Client: The target is cytokinin riboside 5'-monophosphate phosphoribohydrolase: MAHDMTAADKPRPDHRKGPVRLRGAQRPTSTTDQRLLDSRGPSDWVHTDPWRVLRIQSEFVEGFGALAELGPAVSIFGSARTKPDDPMYEAGRQIAAKLCGEGYAVITGGGPGAMEAANRGASECGGVSVGLGIELPHEQGMNEWVDLGINFRYFFVRKTMFVKYAQGYVVLPGGFGTMDELFEALTLVQTQKITSFPIVLFGTEYWGGLIDWLRTTMLTDGKIGQPDIDMLHLTDDVDEAVAWFVAKDS

The starting minibinder is: RRRFSLRSPEFDELMERNQELSAELFKFMAENGVSDVEELDIDDPELRELIAKLEEVYGEFEELFQ

In silico complex, binder last:
Amino acid sequence: MAHDMTAADKPRPDHRKGPVRLRGAQRPTSTTDQRLLDSRGPSDWVHTDPWRVLRIQSEFVEGFGALAELGPAVSIFGSARTKPDDPMYEAGRQIAAKLCGEGYAVITGGGPGAMEAANRGASECGGVSVGLGIELPHEQGMNEWVDLGINFRYFFVRKTMFVKYAQGYVVLPGGFGTMDELFEALTLVQTQKITSFPIVLFGTEYWGGLIDWLRTTMLTDGKIGQPDIDMLHLTDDVDEAVAWFVAKDS
Amino acid sequence: RRRFSLRSPEFDELMERNQELSAELFKFMAENGVSDVEELDIDDPELRELIAKLEEVYGEFEELFQ
């Protein structure tokens, strides 16, 4: 993941580069990374990085195993900074609870704020509350409402799980991480790597400017097409957000 | 039915291949009595063949998520 120069992340006991002191069980990742950096020995890695491949695959094994019987789910994204008294916290909680009532599991990034609100709504409803987190040196753990949590070192494995197991996304007001997930899904649908992926943008005041910019700039300049915008559903209504995912079978 | 498939045949096929290779890796680890991939013999020809297949899948993932 990151290089070994994250001084603020150096929680390790007296471990240093090279052969000063090694505690295998305590430093397997750092030791492996050091070997990769020093790969000028007889077993040169000129063609592949097979250890990285195996570490990535072991995370896929964990994710597939843990989520195998999840059933239909919706991923909910939003700001880690959303406070419990913010109307968007309550909106996230209600959306998640109502999705749970419709039989959907709820998947978030497992963090605080809007993610916690969504996990809370699902858990309080008696549904399946999932957190897909990032393993960090100063891990804070999943929010208290995550019932099934998985931490990943590799972003692309985590992203795969969000897409593979979600029927679509609800996107609450959020920052760059929220935007990253939104635009990744948009790109996948635009390039037809996934089909029919409902995306709800919740909060017309927050998202309206983005939609206007997409329409008046990207669309007008030919960088995207009308179908790319049409897949987005902008609303302030919790029931409308949930209805966007619910199939009518009557 | 009202619930749509949200994944393309290409995405689904890629996931299925990855899951098959995941099962092969798990089996290979079990046969070698290890619980950590870093304990495997990286020069084992069977493991190298599995790694090559995984690299192909990851190349397709890169194209998928770019």
């Amino acid at each position: 993941m990151a290089h070994d120069m994250t001084a603020a992340d150096k929680p390790r006991p007296d471990h240093r580069k090279g052969p000063v002191r090694l505690r295998g069980a305590q430093r397997p990742t750092s030791t492996t990374d050091q070997r990769l950096l020093d790969s000028r020995g007889p077993s040169d890695w000129v063609h592949t990085d097979p250890w990285r491949v195996l570490r990535i695959q072991s995370e896929f094994v964990e994710g597939f195993g843990a989520l195998a019987e999840l059933g239909p789910a919706v991923s909910i994204f939003g700001s880690a900074r959303t406070k419990p008294d913010d109307p968007m916290y309550e909106a996230g909680r209600q959306i998640a609870a109502k999705l749970c009532g419709e039989g959907y599991a709820v998947i978030t990034g497992g963090g605080p704020g809007a993610m916690e609100a969504a996990n809370r709504g699902a858990s309080e409803c008696g549904g399946v509350s999932v957190g897909l987190g990032i393993e960090l040196p100063h891990e804070q753990g999943m929010n208290e409402w995550v019932d099934l949590g998985i931490n990943f070192r590799y972003f692309f494995v985590r992203k795969t799980m969000f897409v593979k197991y979600a029927q679509g996304y609800v996107v609450l007001p959020g920052g760059f991480g929220t935007m990253d997930e939104l635009f990744e899904a948009l790109t996948l649908v635009q390039t037809q790597k996934i089909t029919s992926f409902p995306i709800v943008l919740f909060g017309t005041e927050y998202w309206g400017g983005l939609i206007d910019w997409l329409r008046t700039t990207m669309l007008t300049d030919g960088k995207i097409g009308q179908p790319d915008i049409d897949m987005l559903h902008l609303t302030d209504d919790v029931d409308e957000a949930v209805a966007w995912f619910v199939a009518k079978d009557s | 039915r009202r619930r749509f498939s949200l994944r393309s045949p290409e995405f689904d096929e890629l996931m299925e291949r990855n899951q098959e290779l995941s099962a092969e890796l798990f089996k290979f680890m079990a046969e070698n009595g290890v619980s950590d991939v870093e304990e495997l013999d990286i020069d084992d020809p069977e493991l190298r063949e599995l790694i090559a297949k995984l690299e192909e899948v990851y190349g397709e993932f890169e194209e998928l998520f770019q």

Consultant: All the structures and outcomes here are computed, so they are plausible predictions that no experiment has checked.

Client: The first variant is L40->S, in a binder loop where the leucine grazes the target's W51. What happens?

Consultant: Predicted binding is weaker. The serine finds no lasting partner, and the binder shifts, with its first helix trading some contacts for others. The leucine may help position this loop.

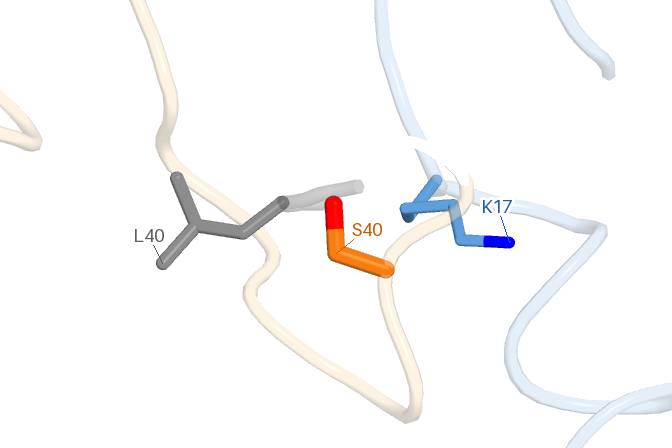
L40->S with target K17, the old binder overlaid on the new pose; in close-ups the old side chain is gray, the new one orange and target residues blue. Only one of the repeated predictions is pictured each time, with dashes for its possible hydrogen bonds; the discussion ignores those that don't recur across predictions.

Client: What about S5->R, in the binder's N-terminal loop, where serine brushes the target's S196?

Consultant: Predicted affinity holds steady. Arginine also only skims S196, so its length and charge apparently find little use.

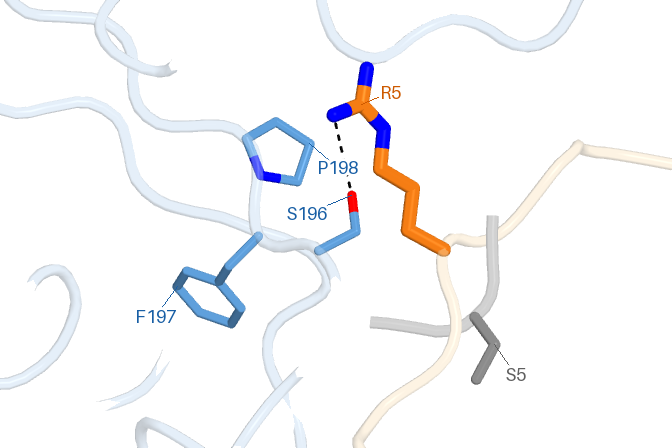
S5->R with target S196, F197 and P198.

Client: The binder's loop residue I42 rests against the target's P50 and W51. How does I42->M fare?

Consultant: It is predicted to bind more weakly. Methionine keeps those partners and reaches the target's L54, but the binder repositions. A flexible chain may fit this hydrophobic patch less well than branched isoleucine.

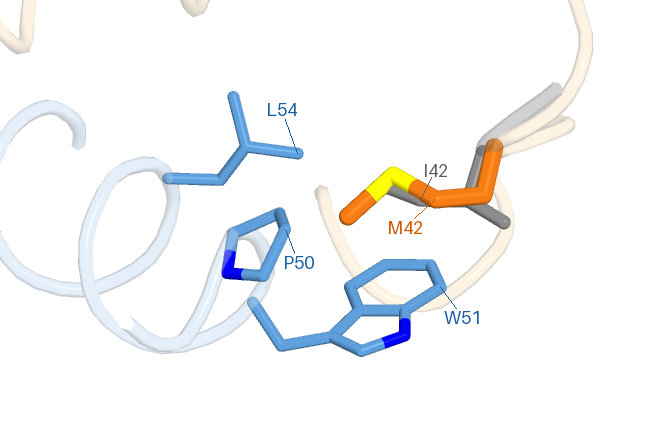
I42->M with target P50, W51 and L54, the old binder overlaid on the new pose.

Client: And R3->K? That binder loop arginine lightly touches the target's Q167.

Consultant: The edit is predicted to be tolerated. Lysine makes no persistent contact, suggesting that the original touch contributes little.

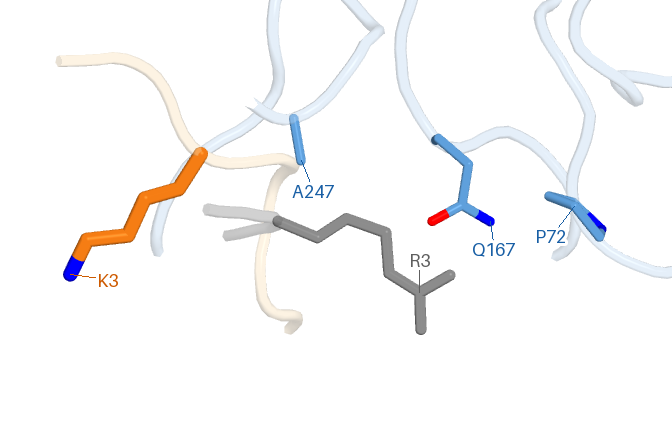
R3->K with target P72, Q167 and A247.

Client: In the binder's first helix, F11 lies against the target's V163, K164 and I194. What does F11->K do?

Consultant: It is predicted to be severely damaging. The model cannot place the binder reliably, so new contacts are unknown. Probably the patch needs a nonpolar partner, and a positive charge beside K164 is unwelcome.

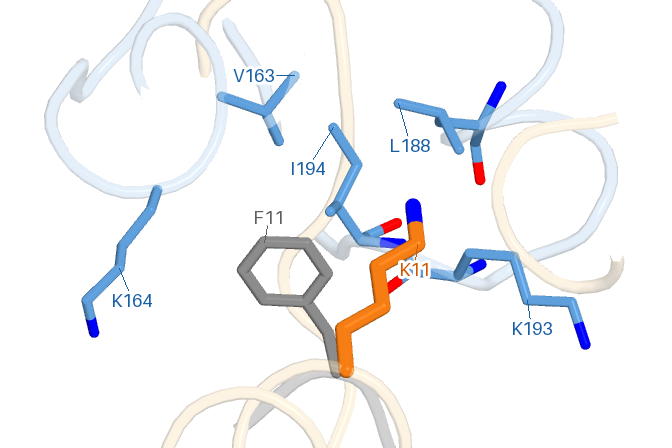
F11->K with target V163, K164 and I194, the variant overlaid on the earlier pose.

Client: Further along that helix, L25 meets the target's Q57. What about L25->K?

Consultant: Predicted affinity falls. Lysine still meets Q57 and adds a hydrogen bond to the target's S58, but the binder moves, and its N18 and Q19 leave the target's F64. The new bond seemingly cannot repay the disturbed packing.

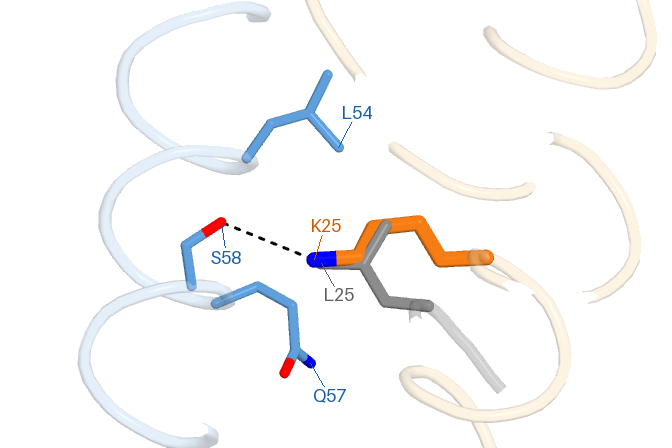
L25->K with target L54, Q57 and S58.

Client: E55, in the binder's second helix, just reaches the target's V53. How about E55->F?

Consultant: Predicted binding is essentially unchanged. The ring settles against V53, but the extra hydrophobic contact brings no evident benefit.

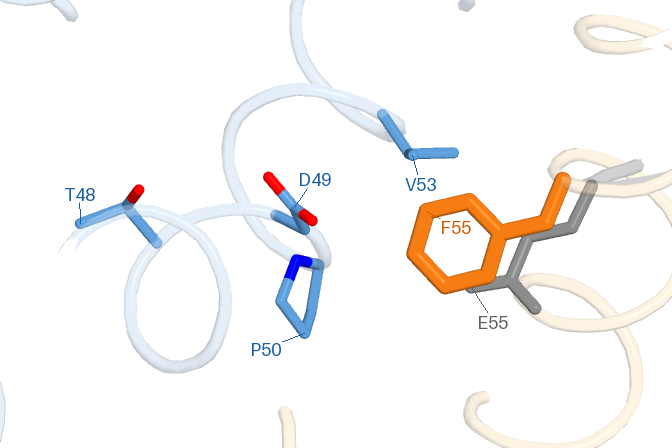
E55->F with target D49, P50 and V53.

Client: What if the binder's I42, against the target's P50 and W51, undergoes I42->S?

Consultant: Predicted binding is weaker. Serine retains only W51 and the binder shifts; its L40 leans onto W51 while its I51 loses P50. Together with the methionine result, this suggests that both shape and hydrophobicity matter here.

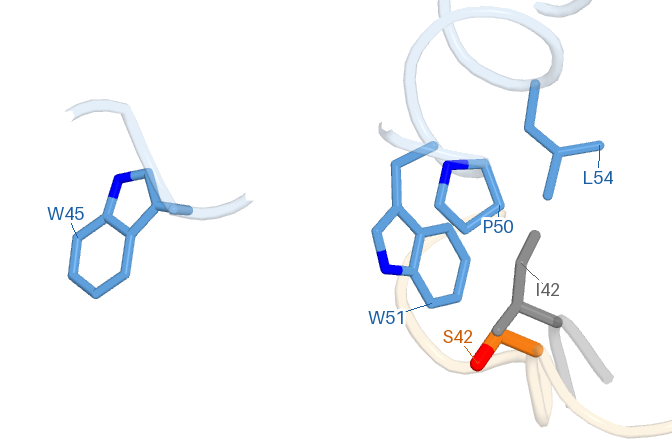
I42->S with target P50, W51 and L54.

Client: Next is R3->M, replacing the binder arginine that grazes the target's Q167.

Consultant: Predicted affinity stays about level. The binder adjusts its position and methionine lies against the target's F245 and V246. This end may be flexible enough to change partners with little gain or cost.

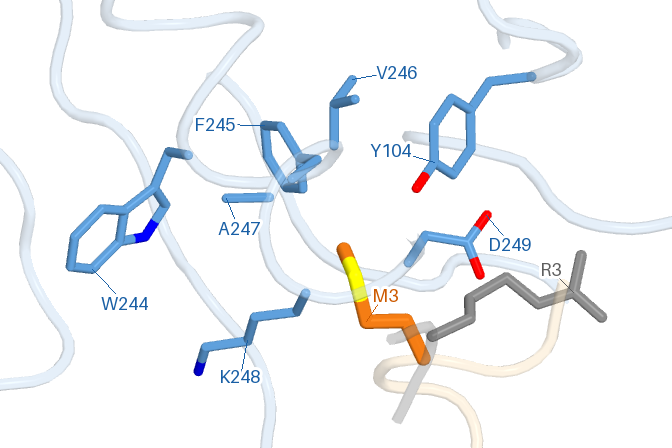
R3->M with target F245 and V246.

Client: Its loop neighbor R2 contacts the target's D249. What does the charge reversal R2->D do?

Consultant: It is predicted to be tolerated. Aspartate has no stable partner, while the binder's E10 nestles against the target's K193. Any attraction between R2 and D249 appears dispensable.

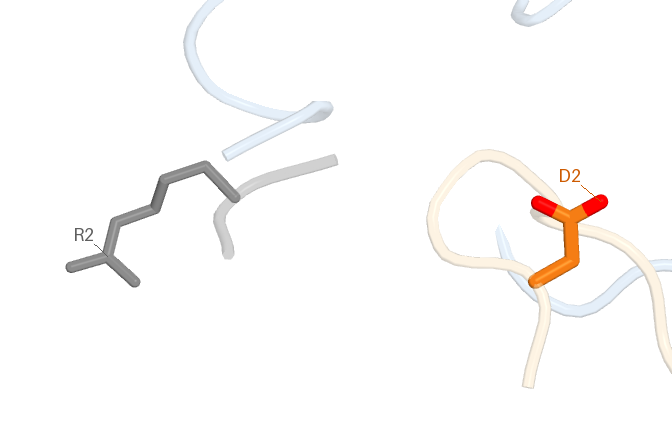
R2->D, the old binder overlaid on the new pose, with no target residue near enough to draw.

Client: F61, in the binder's second helix, sits against the target's F60, F156 and T160. What about F61->L?

Consultant: This variant is predicted to bind much more tightly and becomes the baseline. Leucine keeps only F156, but other binder residues gain target contacts: F11 with T160, M15 with F64, and F65 with K159. The smaller side chain plausibly lets both helices seat better.

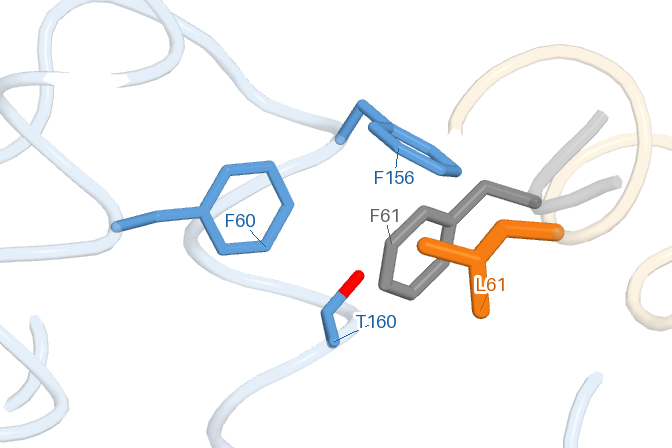
F61->L with target F60, F156 and T160.

Client: In that baseline, the binder's Y58 touches the target's W45, V53, I56, F60 and F156, and hydrogen-bonds to Q57 and the backbone of V53 and Q57. How does Y58->W fare?

Consultant: Predicted affinity falls sharply. Tryptophan keeps a hydrogen bond to Q57 but loses the backbone bonds, W45 and F156. The binder's F11 and F65 also leave the target's T160, though its E38 gains a salt bridge to the target's R55. The site likely suits tyrosine's size and hydroxyl.

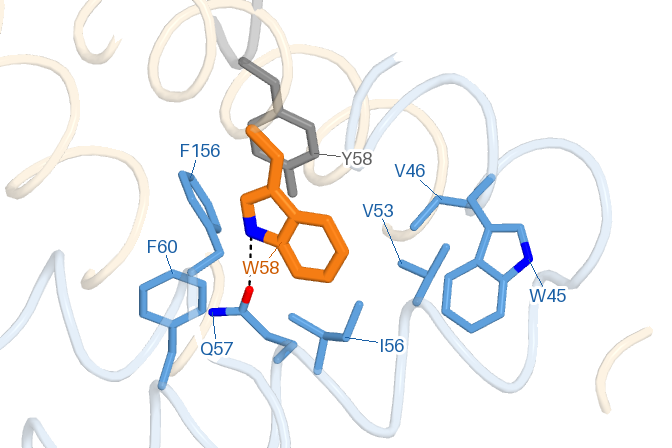
Y58->W with target W45, V53, I56, Q57, F60 and F156.

Client: S22, in the binder's first helix, also hydrogen-bonds to the target's Q57. And S22->K?

Consultant: Predicted binding is far weaker. No dependable bound arrangement emerges, so I can only infer that a long, charged chain crowds a spot suited to a small hydrogen-bonding one.

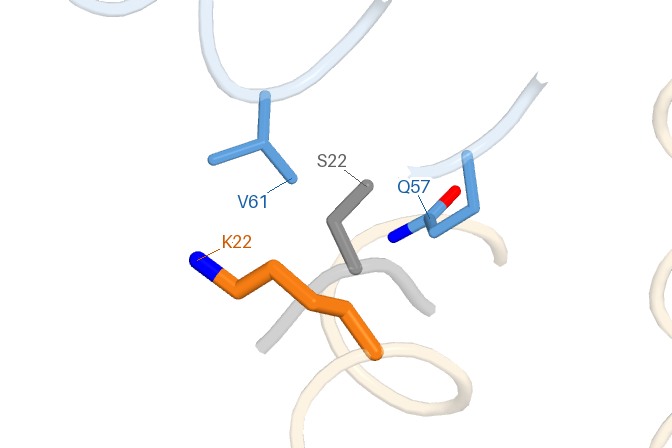
S22->K with target Q57 and V61.

Client: The binder's E55 now rests on the target's V53. What does E55->A do?

Consultant: It is predicted to be advantageous, and becomes the baseline, retaining L61. Alanine contacts the target's W45 instead. Its small size and preference for helices may help. Phenylalanine also removed the charge without benefit, although that was before F61->L.

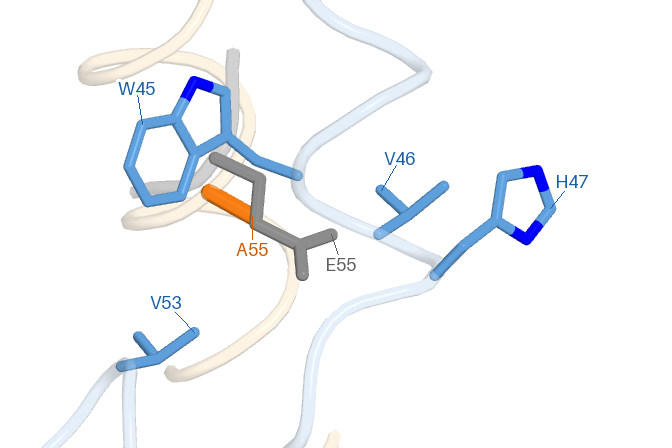
E55->A with target W45 and V53.

Client: What about Y58->N, where the binder's tyrosine lies among the target's W45, V53, I56, F60 and F156 and bonds to V53 and Q57?

Consultant: Predicted affinity drops steeply. Asparagine touches only I56. The binder shifts, its F4 and L6 losing contacts while its S8 and E10 engage the target's K193. With tryptophan also costly, this site seems to need a ring of the right size and a well-placed hydroxyl.

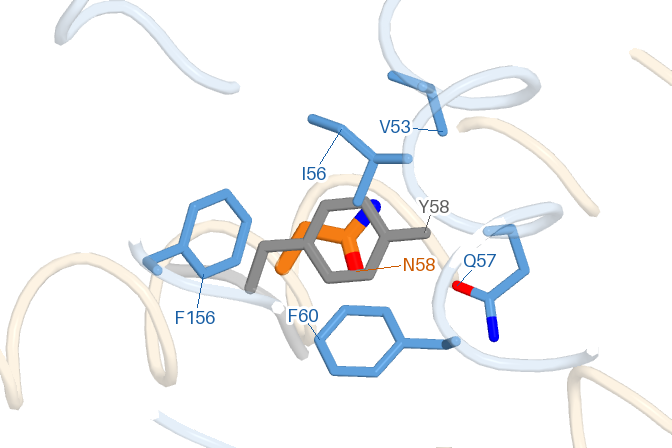
Y58->N with target V53, I56, Q57, F60 and F156, the old binder overlaid on the new pose.

Client: Q19, in the binder's first helix, lies against the target's F64. How about Q19->M?

Consultant: The variant is predicted to bind more weakly. Methionine keeps F64, and the binder's F65 gains the target's L188, but its L6 loses the target's Y169 and I194. Those distant losses may matter; the local contacts don't explain the result.

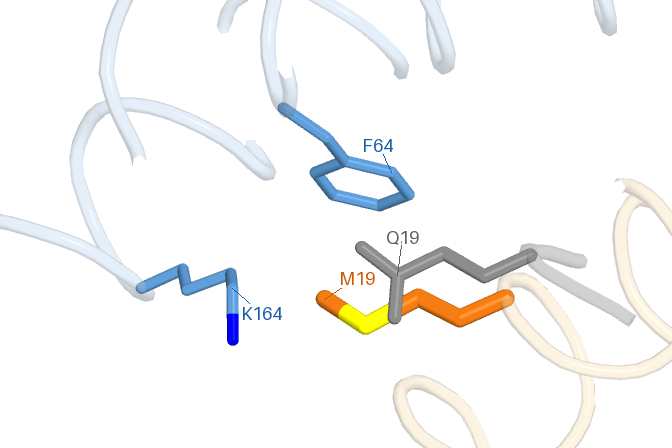
Q19->M with target F64 and K164.

Client: And R3->N? The binder's arginine now skims the target's P72 and Q167.

Consultant: Predicted binding is about the same. Asparagine brushes Q167, and the binder's F65 picks up the target's L188. As with lysine and methionine, side-chain identity seems to matter little here.

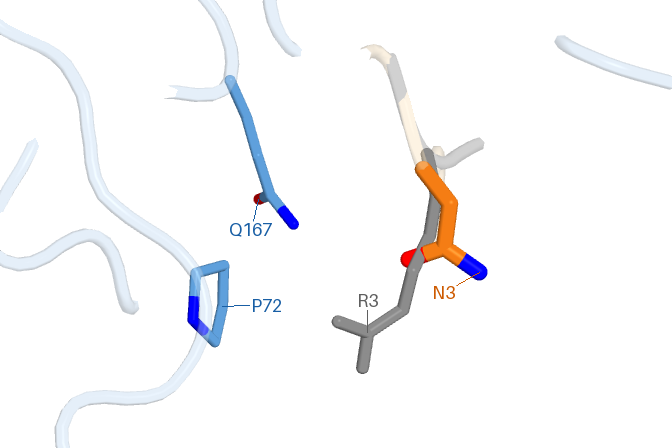
R3->N with target P72 and Q167.

Client: Which design comes out best?

Consultant: The one carrying F61->L and E55->A, with a confidently modelled interface and far stronger predicted binding than the start: RRRFSLRSPEFDELMERNQELSAELFKFMAENGVSDVEELDIDDPELRELIAKLAEVYGELEELFQ

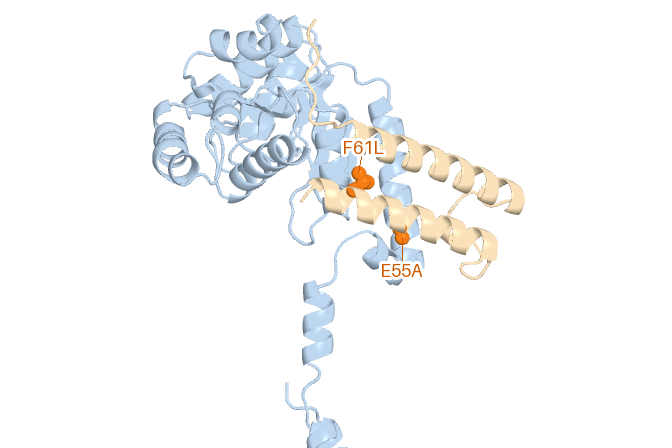
The final complex, with the target pale blue, the binder pale orange and the changed side chains as orange spheres.

Client: So what does this target want from a binder?

Consultant: The predictions favor well-fitted hydrophobic side chains along the target's helices, with hydrogen bonds around its Q57. On the binder, that means tyrosine at 58 to combine both roles, small polar serine at 22, phenylalanine at 11 against the target's V163 and K164, and isoleucine at 42 against its P50 and W51. They prefer leucine to phenylalanine at 61 and alanine to glutamate at 55, and favor keeping Q19, L25 and L40. The binder's L6 and F65 also make broad contacts, though neither is edited here, while positions 2, 3 and 5 tolerate the changes tried.

The predictions argue against lysine at 11, 22 or 25, against tryptophan or asparagine at 58, and against assuming that a residue making more contacts gives a better fit.